Substitutions in a minibinder against a Paenibacillus nucleotidyltransferase domain protein

The starting design was a 66-residue minibinder, with a strand and two helices lying against a nucleotidyltransferase domain-containing protein from Paenibacillus. All structures and binding effects here are model predictions, and experiments might show something different.

Target sequence: MKLPLHDRFIEQAIEYVSQDQRLIGLLAGGSMMYGEMDEYSDLDLIIVYNHAFRSEIMEQRLLIAEKLGNLLSAFTGEHVGEPRLLICLYGPTPLHVDLKFVQLEELESRIENPLILWERGTDITMIISKTSPVLPFPHHQWIEDRFWERRIIRIYRYFNIYAQCSVGPVGTHLQRPSPERGSKAREIRS

Starting binder: MIIYISPNYSKKIGEISIKILYIEAELTYSSGGYGSFPPLTEEEIEEKLDELDELYDELIEELEKQ

The binder's strand paired with the target's strand from L72 to T76 through backbone hydrogen bonds. Its first helix covered a largely hydrophobic patch around target F75, I87 and L89, and its second ran past target R157, P94 and P92. The start was the first running best, and each variant was built on the running best and compared with it. Substituted positions always belong to the binder.

The first variant combined Y to I at position 4, S to F at 17, D to T at 50 and L to H at 59. Y4 had lain against target L62 and hydrogen bonded to E66, S17 had bonded to target S73, D50 had paired with target R157, and L59 had touched target P94. Predicted affinity fell. F17 reached target P94 and H59 met Y158, but the pose moved and those polar links disappeared, which may have outweighed the new packing.

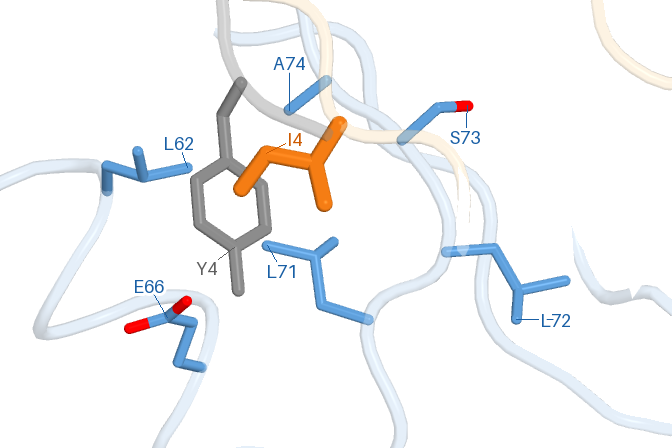
Y to I at position 4 near target L62, E66 and S73, with the old side chain gray, the new one orange and target residues blue. Dashes in these pictures mark polar contacts in a single prediction; the description keeps to bonds found in a majority of the models.

Next came I to E at position 18 and L to V at 21. I18 had rested on target S73, and L21 among target F75, I87, C88, L89 and H96. Predicted affinity decreased sharply, and no reliable pose emerged. Shortening a central leucine while placing a charge nearby plausibly spoiled the hydrophobic contact.

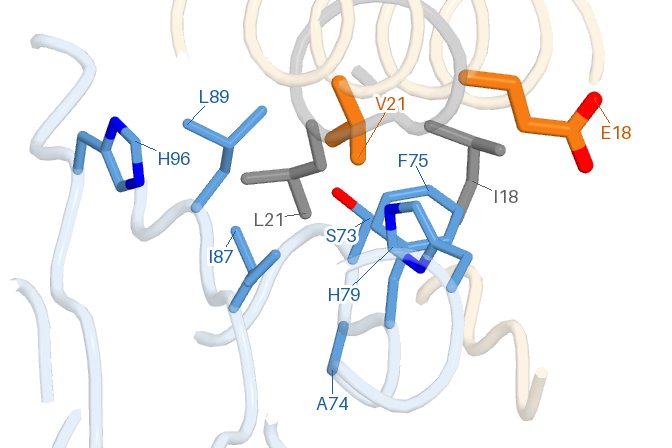
L to V at position 21 and I to E at 18, with target S73, F75, I87 and L89.

Another variant carried M to F at position 1, I to V at 3 and I to V at 45. M1 had touched target H79, while I3 only grazed target A74 and F75, and I45 target R146. The set was predicted to be deleterious. F1 moved to target E78, V3 stayed peripheral and V45 met target W142 and I143. These contacts do not explain the decline.

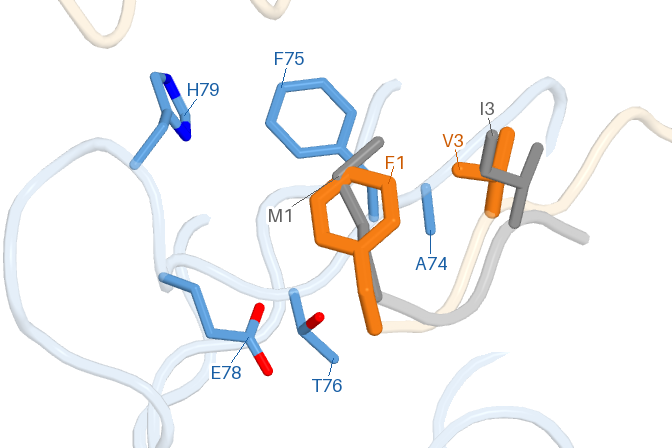
M to F at position 1 and I to V at 3, beside target A74, F75, E78 and H79.

S to A at position 17 was then tried with S to P at 31 and F to Y at 37. S17 had contacted target S73 and L89, S31 had brushed target I143, and F37 had leaned on target H79 and V80. The modelled interaction got much weaker, leaving the binder's placement uncertain. Proline may have constrained the loop, or the added hydroxyl may have fitted poorly.

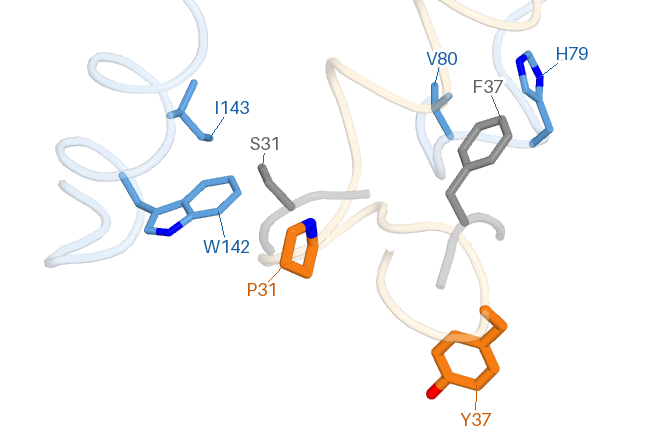
S to P at position 31 and F to Y at 37, overlaid on the earlier pose near target H79, V80 and I143.

The following variant paired Y to R at position 4 with L to I at 63. Y4 had spanned target L62, E66, L71 and S73, and L63 had sat on target P92. Predicted affinity decreased. In a shifted pose, R4 formed a salt bridge with target E66 but lost L71 and S73, while I63 added target L72. Charge pairing was apparently no replacement for the ring's broad surface.

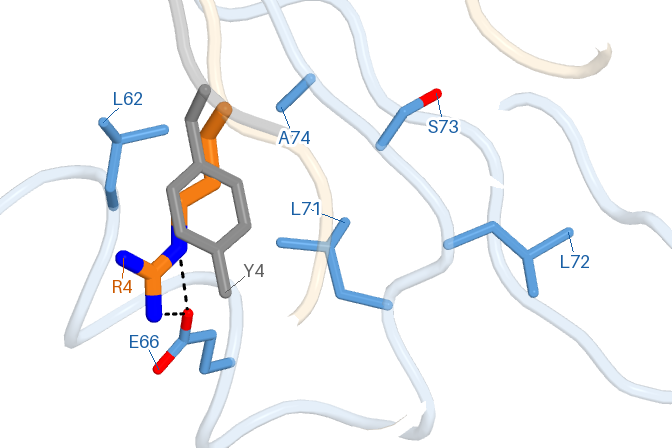
Y to R at position 4, with target L62, E66, L71 and S73.

Y to L at position 29, F to L at 37 and L to M at 49 came together. Both rings had contacted target V80, and L49 had lain along target R150. This combination was predicted to be damaging. L29 kept its contact, but L37 disengaged, M49 only skimmed R150, and binder S36 lost its backbone bond to target H79 as the pose changed. Leucine was perhaps too small to hold the loop there.

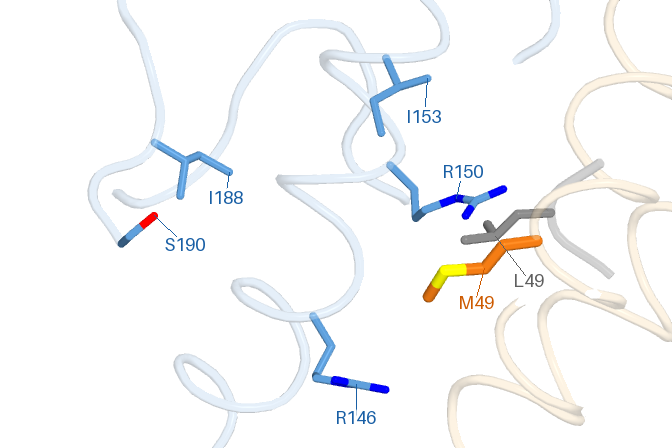
L to M at position 49, near target R146, R150 and I153.

Then came Y to F at position 29, E to T at 46, L to A at 52 and Y to E at 56. Y29 had touched target V80 and Y56 target P94, whereas L52 hardly reached target R154 and E46 had no stable partner. Predicted affinity fell steeply, with no trustworthy pose. Stripping hydrophobic bulk from the second helix could have harmed both the interface and the binder's fold.

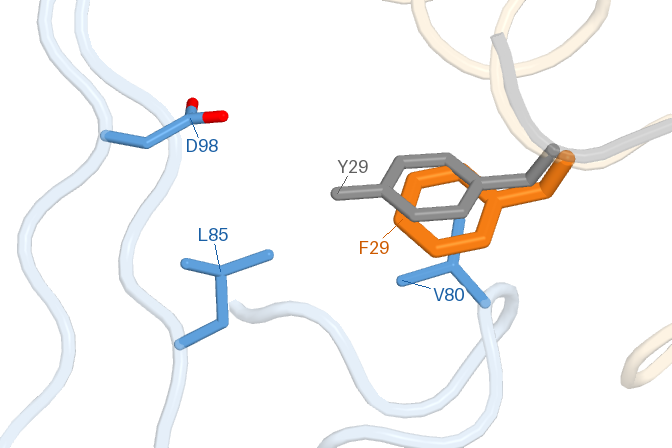
Y to F at position 29, overlaid on the earlier pose beside target V80, L85 and D98.

The next variant carried E to K at position 24, S to H at 31, G to I at 32 and P to E at 39. E24 had bonded to target H96 and paired with R154, close to the likewise negative target D42. S31 and G32 had only brushed target I143 and H139, and P39 had no lasting contact. Predicted affinity rose, and this became the running best. The binder resettled, with K24 keeping H96 and reaching target Y158 and F159. H31 met target I143 and F147, I32 met W142, and E39 paired with R150. Relieved repulsion and fuller loop packing could both have contributed.

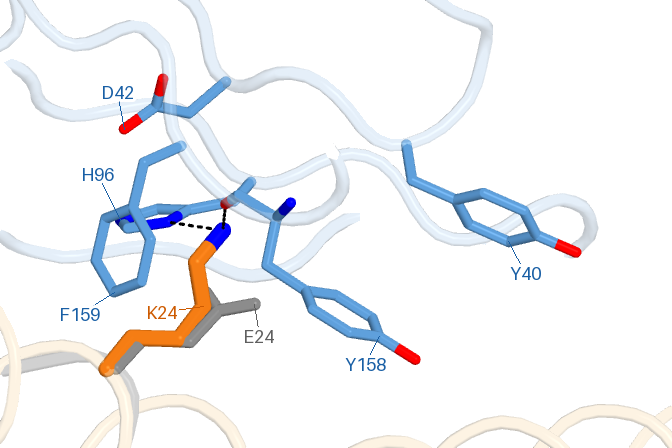
E to K at position 24, with the old binder overlaid on the new pose near target D42, H96, Y158 and F159.

On that background came Y to V at position 4, I to L at 5 and A to W at 25. Y4 had engaged target L62, E66, L71, S73 and A74, while I5 lightly touched target L72 and S73, and A25 target H79 and V80. The modelled interaction became far weaker. L5 remained marginal and W25 reached target V80, L85 and I87, but V4 kept only L62 and the backbone bond to A74. Losing the tyrosine was a likely cost.

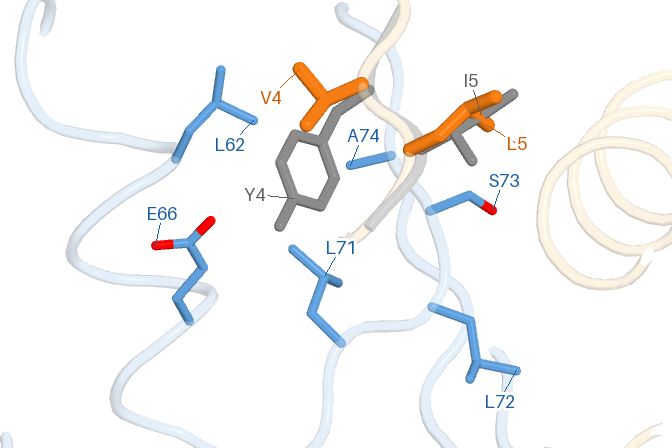
Y to V at position 4 and I to L at 5, along target L62, E66 and L71 to A74.

I to E at position 2, S to A at 17 and I to L at 18 followed. I2 had bonded through its backbone to target T76, S17 had contacted target S73 and L89, and I18 target S73 and F75. These were predicted to be beneficial and were carried forward. E2 preserved the backbone bonds, A17 touched target L72 and L18 kept S73. Binder G14 now bonded to S73 and binder I20 reached L89, suggesting a better seated helix. The same alanine had appeared in an earlier failure, so its effect depended on context or was outweighed there.

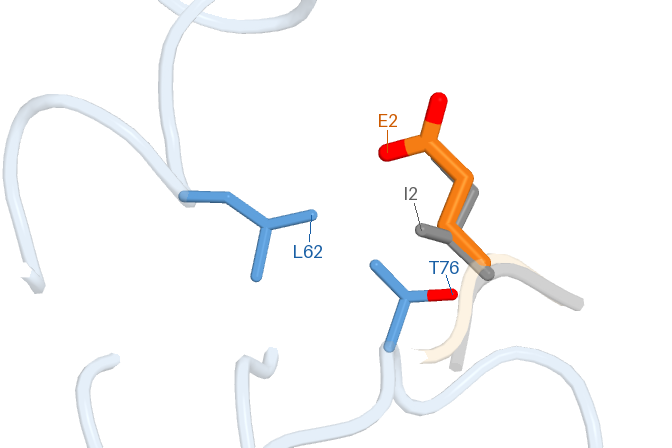
I to E at position 2, near target L62 and T76.

Y to V at position 9 was combined with L to S at 63. Y9 had hydrogen bonded to target N70 and covered L72, and L63 had touched target L72 and P92. Predicted affinity decreased. V9 made only glancing contact and S63 retained just P92, so the smaller side chains probably left L72 less well covered.

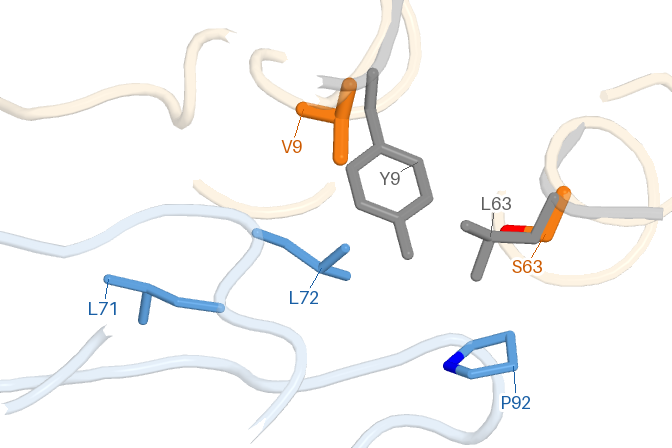
Y to V at position 9 and L to S at 63, with the old binder overlaid on the new pose near target L71, L72 and P92.

Another pair was Y to R at position 9 and Y to R at 22. The first ring had contacted target N70 and L72, the second target H79. The pair was predicted to be strongly deleterious. R9 kept the hydrogen bond to N70 but lost the packing, and R22 scarcely reached target F75. The polar bond alone seemed insufficient.

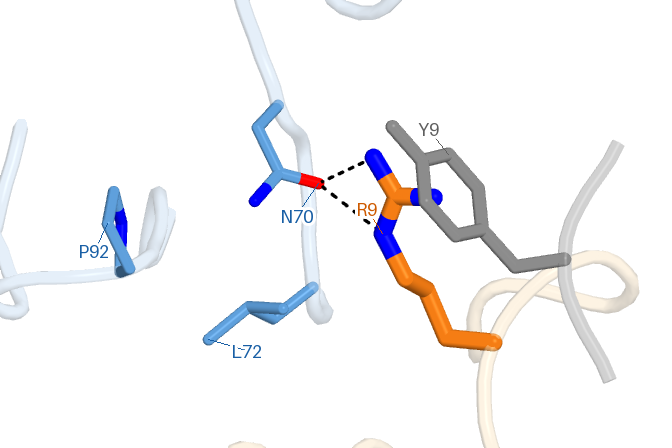
Y to R at position 9, with target N70, L72 and P92.

E to Q at position 2 came with Y to H at 4. E2 had bonded to target T76, and Y4 had stretched from target L62 and E66 to A74. The modelled interaction got weaker. Both replacements kept their hydrogen bonds, but H4 no longer lay against E66, S73 or A74, again pointing to the larger ring's surface.

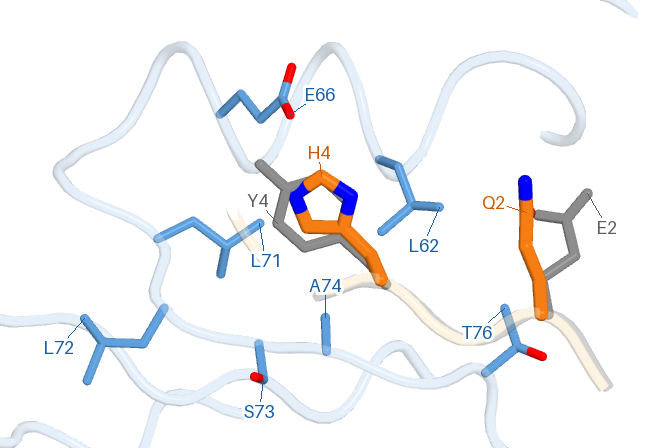
Y to H at position 4 and E to Q at 2, with target L62, E66, A74 and T76.

Y to M at position 22 was tried with D to W at 50. Y22 had rested on target H79, and D50 had by then paired with target R154. Predicted affinity increased, making this the running best. The pose adjusted, M22 settled against target F75, and binder Y4 gained a backbone bond to target S73. W50 found no steady partner. Flexible, nonpolar methionine may suit F75, though neither substitution was tested alone.

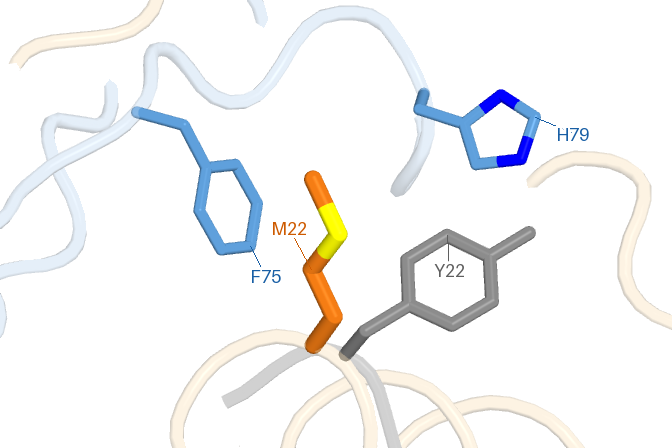
Y to M at position 22, beside target F75 and H79.

A further variant combined Y to F at position 9, A to L at 17 and L to F at 21. Y9 had bonded to target N70, A17 had touched target L72, and L21 had filled the patch around target F75 and I87. Predicted affinity fell drastically, and the binder could not be placed with confidence. Larger residues may have crowded the helix face, while F9 lacked the hydroxyl.

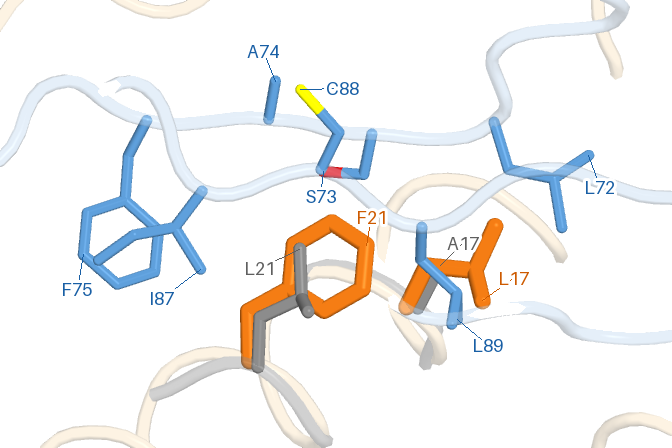
L to F at position 21 and A to L at 17, overlaid on the earlier pose near target L72, F75, I87 and L89.

The overall best was therefore the design that gained M22 and W50. It also retained E2, A17, L18, K24, H31, I32 and E39, and had a confidently modelled interface with much higher predicted affinity than the start.

Final binder: MEIYISPNYSKKIGEIALKILMIKAELTYSHIGYGSFPELTEEEIEEKLWELDELYDELIEELEKQ

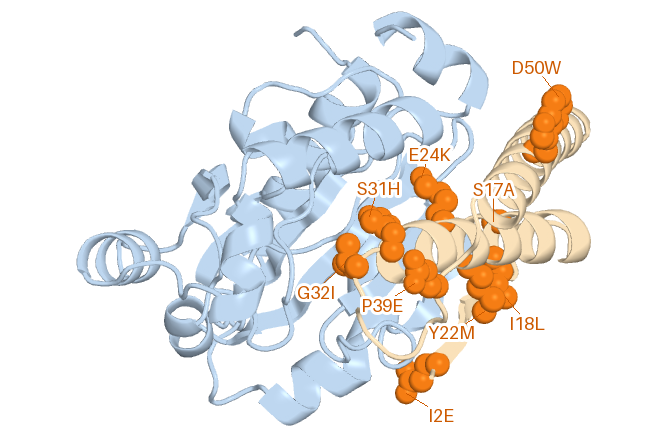
The final complex, with the target pale blue, the binder pale orange and side chains that differ from the start as orange spheres.

For this target, the predictions favor a strand paired with target L72 to T76, carrying tyrosine at binder position 4 for both packing and a bond to target E66. They also favor tyrosine at 9 by target N70 and L72, a small residue at 17, and leucine at 21 in the hydrophobic patch, with methionine at 22 beside it. Lysine suited position 24, where it finally paired with target D42. Aromatic residues at 29 and 37 covered target V80, and Y56, L59 and L63 covered target P94 and P92.

The predictions argue against replacing Y4 or Y9, enlarging position 17, resizing L21, or putting charges at 18, 22 or 56. Because every variant changed several residues, these preferences are inferences, best supported where different replacements fared alike.